Recognition of an Aerococcus rhodanese by a nanobody

This site on the rhodanese from Aerococcus posed a problem of mixed chemistry. Valine, isoleucine and tyrosine side chains lay among acidic residues and exposed backbone, spread over helix, strand and loop. A binder had to cover the nonpolar surface while leaving the neighboring polar groups with partners or with access to water. All structures and outcomes here were computed rather than measured, so each statement about binding is a prediction drawn from a modeled interface.

The target sequence was: MNQVTIEEFYDIVKADGSVNILDVRPRELYEEGHVPGAVHFPLSEIEDHLDDLDKDQVYYVICHDGKGSKKGTEILDKNGFNAINVEKGVPDYPGELEK

The starting nanobody (VHH) was: QVQLQESGGGLVQAGGSLRLSCAVSGITVSSAFMYWYRQAPGKQRELVAIIHINGNTIYADSAKGRFTISRDNTKNTVYLQMDNLKPEDTAVYYCNALRDGVKYWGQGTQVTVSS

Predicted starting complex, target first:
Amino acid sequence: MNQVTIEEFYDIVKADGSVNILDVRPRELYEEGHVPGAVHFPLSEIEDHLDDLDKDQVYYVICHDGKGSKKGTEILDKNGFNAINVEKGVPDYPGELEK
Amino acid sequence: QVQLQESGGGLVQAGGSLRLSCAVSGITVSSAFMYWYRQAPGKQRELVAIIHINGNTIYADSAKGRFTISRDNTKNTVYLQMDNLKPEDTAVYYCNALRDGVKYWGQGTQVTVSS
Repeated sequence: MNQVTIEEFYDIVKADGSVNILDVRPRELYEEGHVPGAVHFPLSEIEDHLDDLDKDQVYYVICHDGKGSKKGTEILDKNGFNAINVEKGVPDYPGELEK
Repeated sequence: QVQLQESGGGLVQAGGSLRLSCAVSGITVSSAFMYWYRQAPGKQRELVAIIHINGNTIYADSAKGRFTISRDNTKNTVYLQMDNLKPEDTAVYYCNALRDGVKYWGQGTQVTVSS
């Protein structure tokens, strides 16, 4: 599975704030603060909402500690999507979060 | 065995141009996420440009409007066209590939921009 460090991810978001980001955390954590532009896409619902995603796009997958995003990335990979896991998670993100 | 080999660096005056090449073997450039990074003396390595698998490009602020990343699938090569070069662009430039959970690095090529 393809992955980037949280520091590499931060550099990417700074360079292009319109990159596709899937935040797979529970809604409460997402609403407390998330990476700017991240779409809430909870891990428990990923397989039910694959039709909302585009196989021609690239998706960065982030969670709280890297474990849920790794699983989410595996699900997306198995279903033919271009996904990149973000190592670590939102608490380690060096940039400002949005609500 | 995957190999990345950068070339095209050198000494150039400010305002000049260079084209860097990253020749790749062992993987197809269109099946990997391809990156250019650079590292100036005493500084941390920083992102310059990305070309995603789908062809989308991303540029760091320092590169926008001056640098262009591209790939040639028939030559299996990634390019970085650098125009209007500035002394601040002086660095070793590295090609990097991400494919199947593995990161591959080239050895780097020196770019020196004189004022």

Residues were numbered sequentially along each chain, without an antibody numbering scheme. In the starting model, Phe33 of the binder's CDR1 lay against target Val58 and Ile84. In CDR2, Ile50 met target Ile12, His52 rested on target Val58 and Tyr60 and hydrogen-bonded to the latter, Asn54 bonded to the backbone of target Asp56, and Ile58 covered target Ala15 and Asp16. CDR3 gathered around target Asn2, and its Lys103 formed a salt bridge with target Glu8. From the framework, Leu47 touched target Asp11 and Lys64 bonded to the backbone of target Ala15.

A script chose the substitutions. Each variant was made from, and compared with, the best design so far, called the template.

Ile50→Phe brought a large predicted loss of affinity. The binder's isoleucine had made an aliphatic contact with Ile12 on the target helix, whereas the phenylalanine variant could not be placed reliably. The ring kept the position nonpolar but was probably too large or too flat for the space.

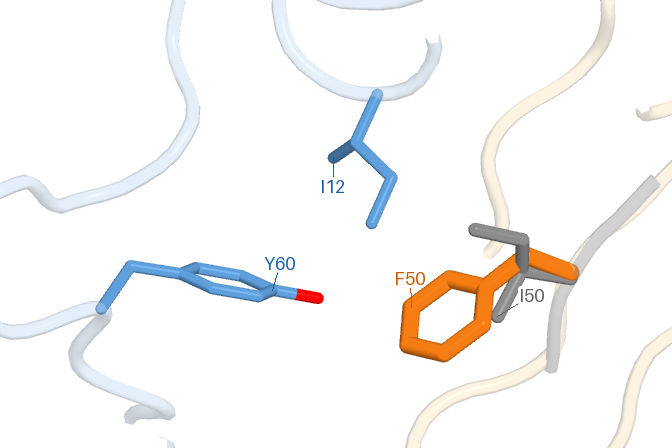
Ile50→Phe is shown near target Ile12 and Tyr60, with the variant laid onto the template's pose, the old side chain gray, the new one orange and target residues blue. Each close-up shows one of several predicted models, with close polar atoms joined by dashes; a bond that most other predictions lack is treated as absent in the text.

The Asp100→Ser variant was predicted to bind about equally well, and it was not adopted. Both residues hydrogen-bonded to target Asn2 through their backbone, which suggested that the carboxylate in this part of CDR3 contributed little.

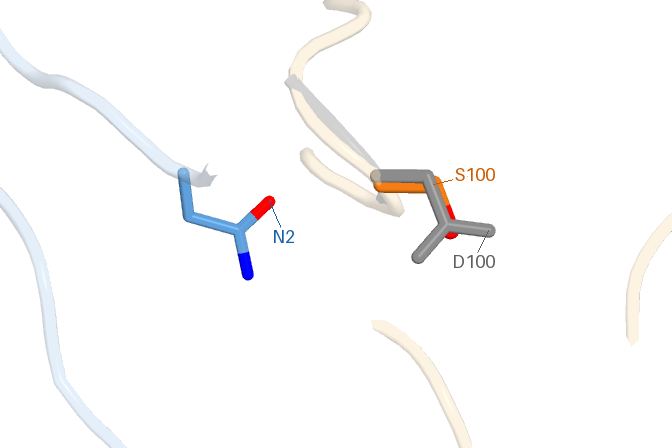
Asp100→Ser is shown beside target Asn2.

Predicted binding with Asn54→Tyr + Arg99→Gln worsened greatly. Binder Asn54 had bonded to the backbone of target Asp56, while Arg99 only grazed target Asn2, and the variant had no dependable binding geometry. A bulky phenol would be unlikely to reproduce the bond made by a short amide, although the effects of the two substitutions could not be separated.

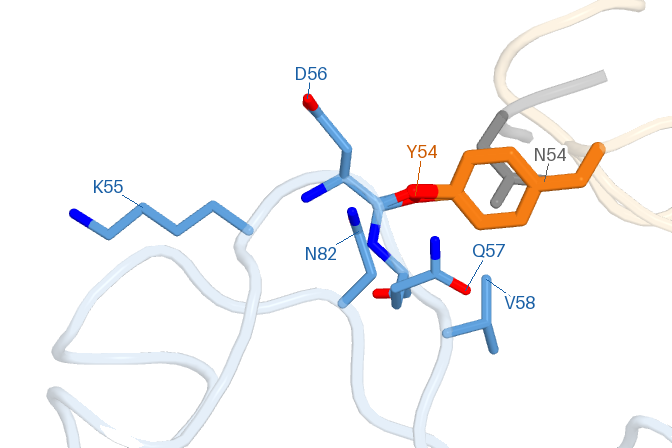
Asn54→Tyr is shown with target Lys55, Asp56, Gln57, Val58 and Asn82.

With Asn56→Leu + Gly101→Met, the nanobody was expected to bind far less readily. Binder Asn56 had been marginally in contact with target Gln57, and the Gly101 backbone had bonded to target Asn2. No convincing complex emerged after the change. Glycine permits tight approaches and unusual backbone angles that methionine may have prevented, but the leucine could also have contributed.

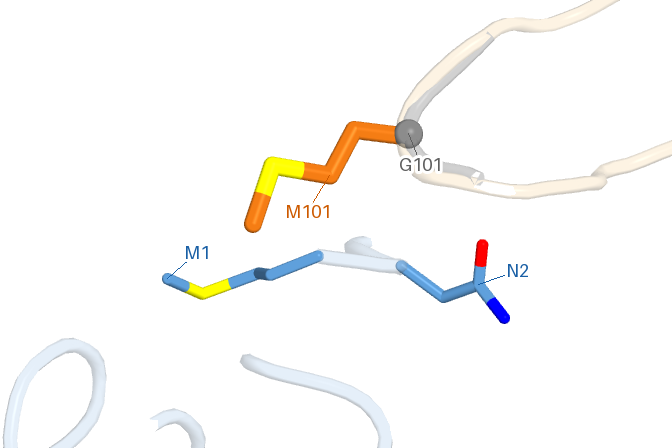
Gly101→Met is shown near target Met1 and Asn2, with the variant laid onto the template's pose.

Following Tyr35→Trp + Ile50→His, modeled binding was severely impaired. Binder Tyr35 had brushed target Val4 and Ile50 had rested on target Ile12, but the placement of the variant was uncertain. Either the larger indole or a polar imidazole facing an aliphatic partner could have been responsible.

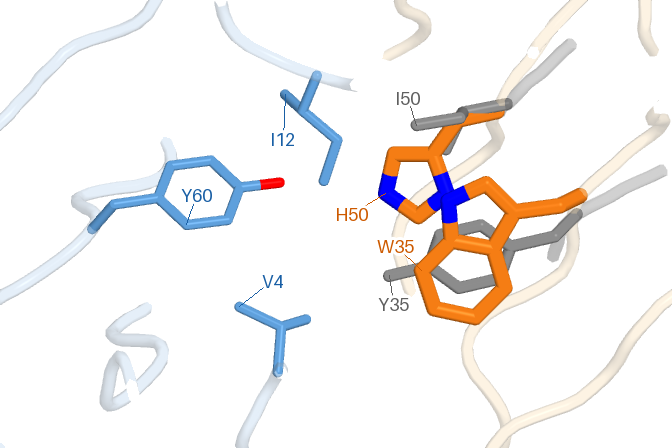
Tyr35→Trp + Ile50→His is shown with target Val4, Ile12 and Tyr60.

Phe33→Ile + Tyr59→Asn gave a predicted loss of affinity. The binder's Phe33 ring had spanned target Val58 and Ile84, whereas Tyr59 scarcely reached target Ala15. The new contacts could not be assigned with confidence. Isoleucine may have covered the nonpolar patch less fully, though a cost from losing the tyrosine was also possible.

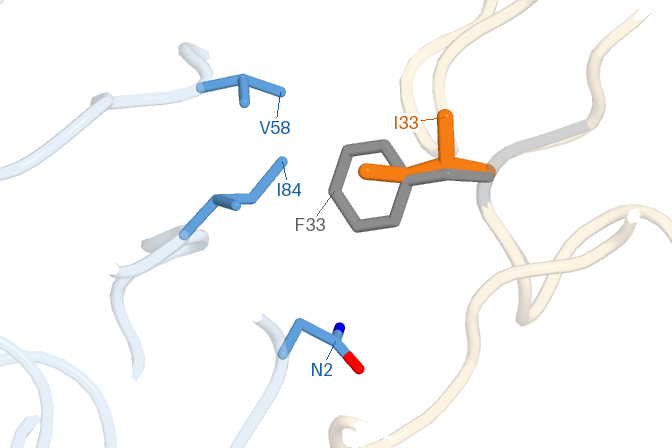
Phe33→Ile is overlaid on the template's pose, with target Asn2, Val58 and Ile84.

The Tyr35→Leu + Leu98→Phe variant was predicted to bind far worse. Binder Leu98 had lain against target Asn2, with Tyr35 at the fringe of target Val4, and the variant found no well-defined position. Removing one ring and adding another may have spoiled the fit around the target's N-terminal segment.

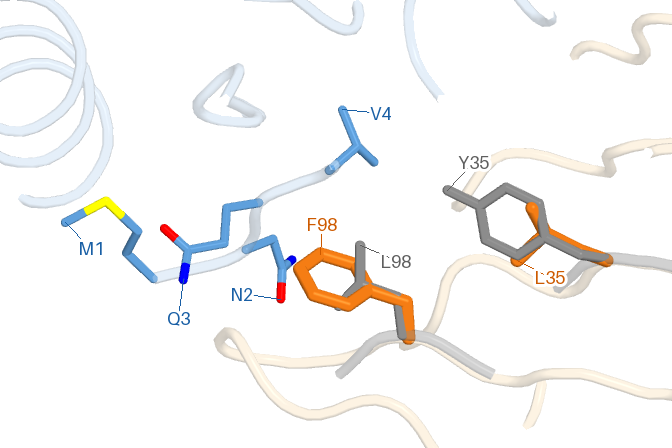
Tyr35→Leu + Leu98→Phe is overlaid on the template's pose, with target Met1, Asn2, Gln3 and Val4.

Predicted binding with Tyr35→Phe improved, and this variant became the template. The tyrosine had only skimmed target Val4, and the phenylalanine made no persistent target contact, so direct contacts did not explain the gain. One possibility was that removing the hydroxyl spared a poorly solvated polar group while preserving the ring's support of neighboring binder residues.

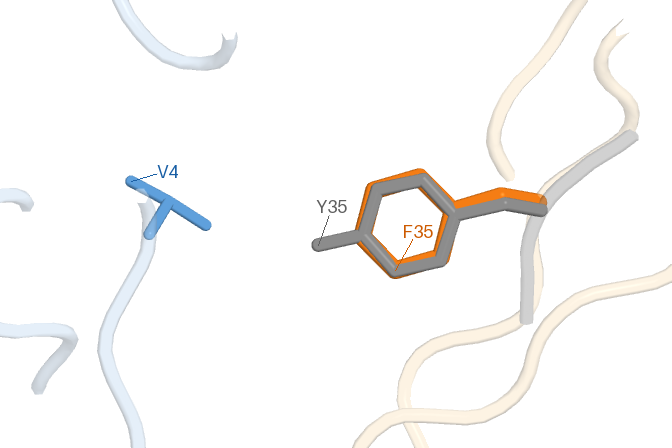
Tyr35→Phe is shown with target Val4.

Carrying Phe33→Gly, the nanobody was expected to bind much less readily. The side chain that had covered target Val58 and Ile84 was gone, and no reliable complex was obtained. This single substitution showed that position 33 mattered in its own right, probably through burial of nonpolar surface, although glycine could also have loosened CDR1.

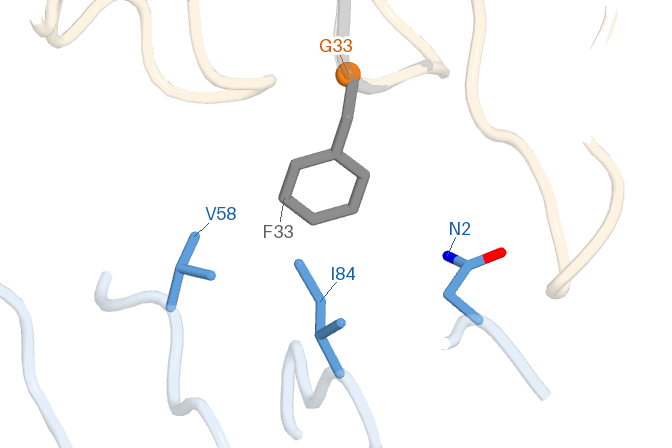
Phe33→Gly is overlaid on the template's pose, with target Asn2, Val58 and Ile84.

After His52→Leu + Tyr59→Trp, computed binding fell sharply. Binder His52 had combined contact with target Val58 and Tyr60 with a hydrogen bond to that tyrosine, a bond no leucine side chain can make. The variant's orientation was unresolved, and added bulk at binder position 59, formerly just within reach of target Ala15, may have shared the blame.

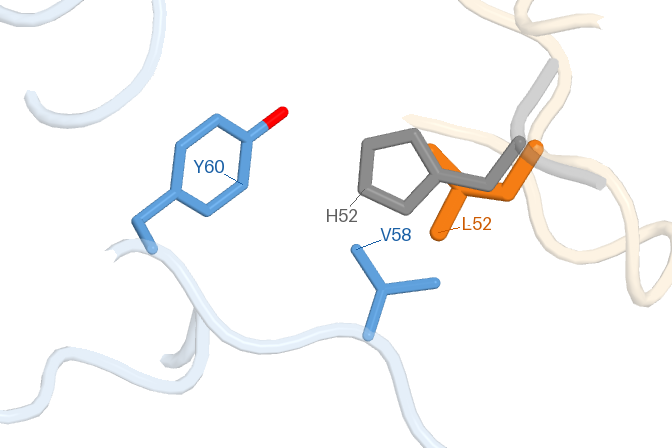
His52→Leu is overlaid on the template's pose, with target Val58 and Tyr60.

Arg99→Ser + Asp100→Ala brought a predicted gain in affinity, and both substitutions joined Phe35 in the template. Binder residue 99 still grazed target Asn2, and residue 100 kept its backbone hydrogen bond to it, so the contacts offered no clear explanation. Smaller, uncharged side chains may have let CDR3 settle against the target at a lower cost in solvation or mobility.

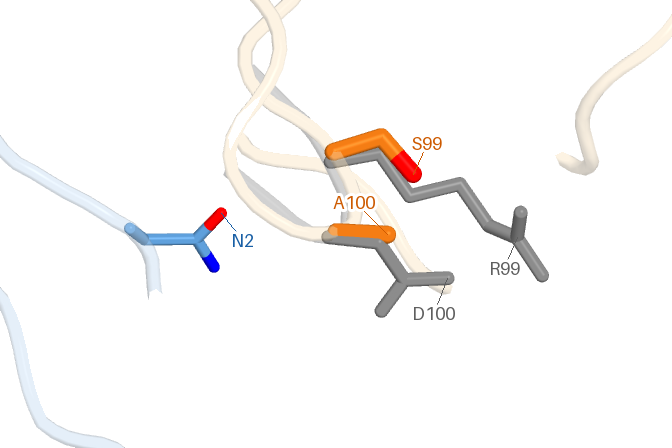
Arg99→Ser + Asp100→Ala is shown beside target Asn2.

The Ile53→Ala variant was predicted to bind worse. The binder's isoleucine had made glancing contact with target Asn82, and alanine maintained none. So light a contact seemed an incomplete explanation, and the branched side chain may also have helped to shape CDR2 between His52 and Asn54.

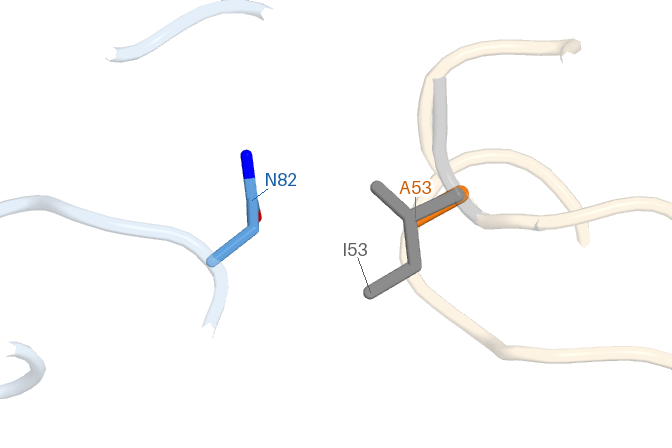
Ile53→Ala is shown with target Asn82.

Modeled binding with His52→Asp + Tyr59→Trp worsened greatly. In the template, His52 engaged target Val58 and Tyr60 and Tyr59 lightly touched target Ala15, but the variant gave no trustworthy arrangement. Aspartate would offer less surface to this patch and bring a charge that is costly to bury. Because Trp59 had also accompanied Leu52, however, the tryptophan could have accounted for both losses.

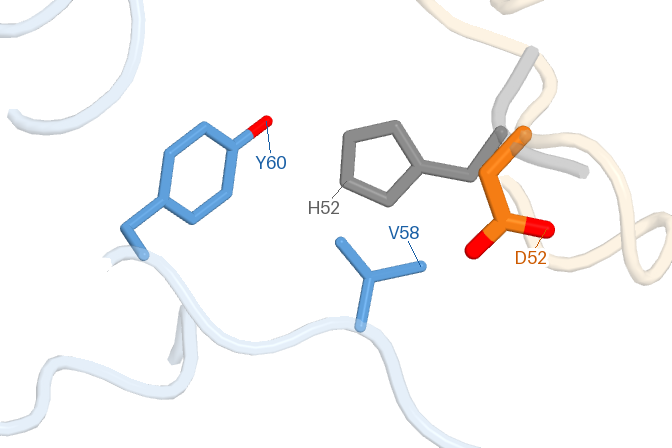
His52→Asp is shown with target Val58 and Tyr60.

With Ala100→Ser, the nanobody was expected to bind as before, and the template kept alanine. The backbone hydrogen bond to target Asn2 persisted. It had now appeared with aspartate, alanine and serine, as suited an interaction that made no direct use of the side chain.

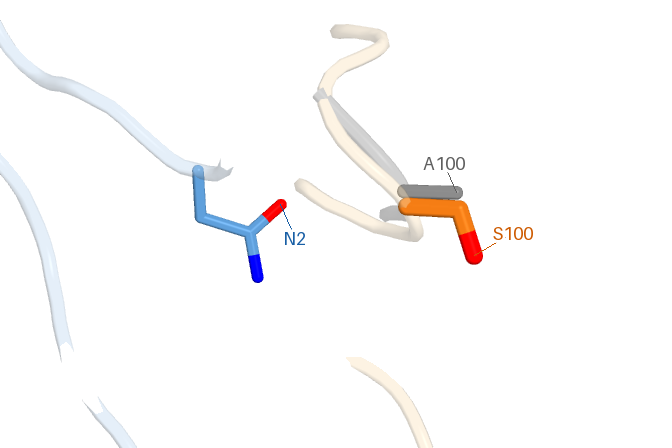
Ala100→Ser is shown beside target Asn2.

Following Ser99→Leu, the complex showed weaker predicted binding. Both binder residues made only faint contact with target Asn2, leaving the loss unexplained by contacts. A preference for a small, polar residue at this point in the loop would fit the result. Together with the indifference of position 100, it suggested that Ser99 had supplied the earlier gain, though Arg99→Ser was never tested alone.

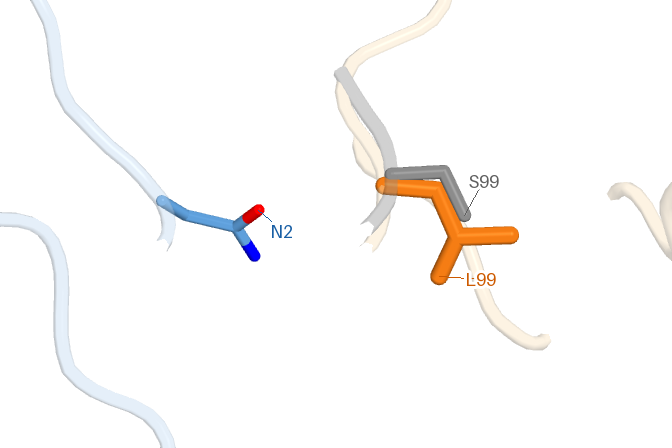
Ser99→Leu is shown beside target Asn2.

Tyr59→Gly + Leu98→Asn produced a large predicted loss of affinity. Binder Tyr59 had brushed target Ala15 and Leu98 had pressed against target Asn2, but neither replacement held a steady contact. The nanobody shifted, so that its Phe33 left target Val58, its Ile58 left target Ala15, and its Asn54 lost the bond to the target Asp56 backbone. One or both of the original side chains apparently helped to set the orientation of the whole binding face.

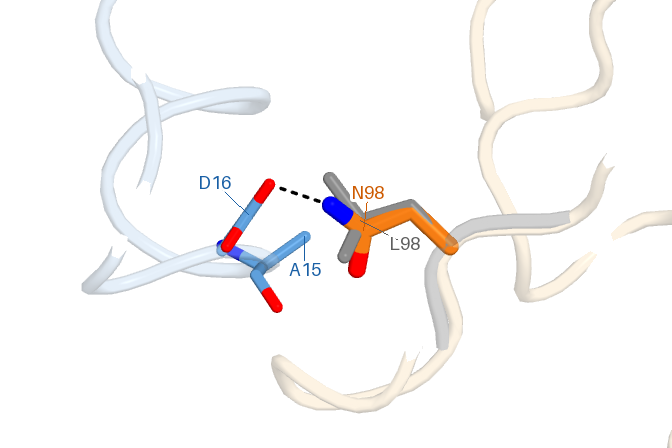
Leu98→Asn is shown with the template laid onto the new pose and target Ala15 and Asp16 drawn.

The His52→Phe + Ser99→Leu variant was predicted to bind far worse, and it could not be positioned with confidence. Phenylalanine retained a ring to offer target Val58 and Tyr60 but lacked the histidine's hydrogen-bonding nitrogens. Leu99 alone, at the edge of target Asn2, had caused a smaller loss, which suggested an additional penalty for replacing binder His52.

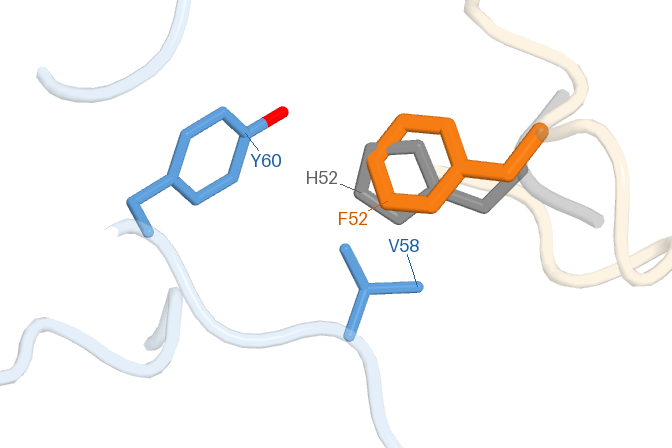
His52→Phe is shown with target Val58 and Tyr60.

The best design overall carried Tyr35→Phe + Arg99→Ser + Asp100→Ala, and its sequence was: QVQLQESGGGLVQAGGSLRLSCAVSGITVSSAFMFWYRQAPGKQRELVAIIHINGNTIYADSAKGRFTISRDNTKNTVYLQMDNLKPEDTAVYYCNALSAGVKYWGQGTQVTVSS

It was predicted to bind far better than the starting nanobody, with an interface modeled at moderate confidence. The original interactions remained, while binder Phe33 now also touched target Asn2 and binder Leu47 also reached target Ile12.

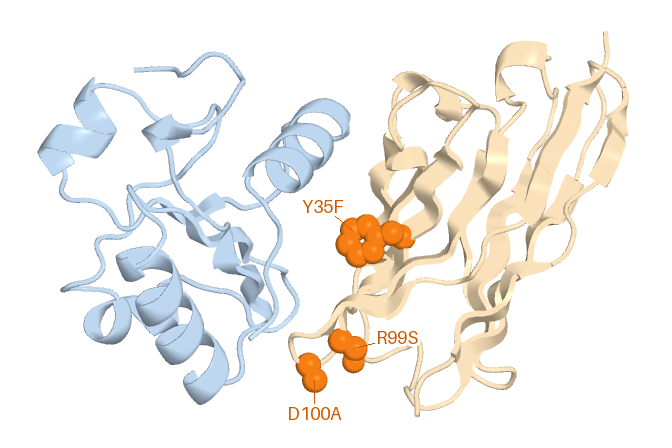
The whole final complex is shown with the target pale blue, the binder pale orange and the side chains that differ from the start as orange spheres.

The predictions favored a binder that met the target's nonpolar surface with closely fitted side chains: an aromatic Phe33 over target Val58 and Ile84, aliphatic Leu47 and Ile50 at target Ile12, and Ile58 at target Ala15. The favored polar contacts joined binder His52 to target Tyr60, binder Asn54 and Lys64 to the target backbone, and binder Lys103 to target Glu8. Target Asn2 was held by binder Leu98 and the backbone of residues 100 and 101. Among these side chains, the evidence was most direct for Phe33 and Ile50, since the others were changed only in pairs or left untested.

Around that core, the predictions favored phenylalanine at binder position 35, isoleucine at 53 and a small polar serine at 99, with either alanine or serine at 100. They argued against a ring at 50, truncation at 33 or 53, and leucine at 99, and more tentatively against replacing His52, Asn54, Tyr59, Leu98 or Gly101. The predicted gains came from trimming side chains at the margins of the interface while its main contacts stayed in place.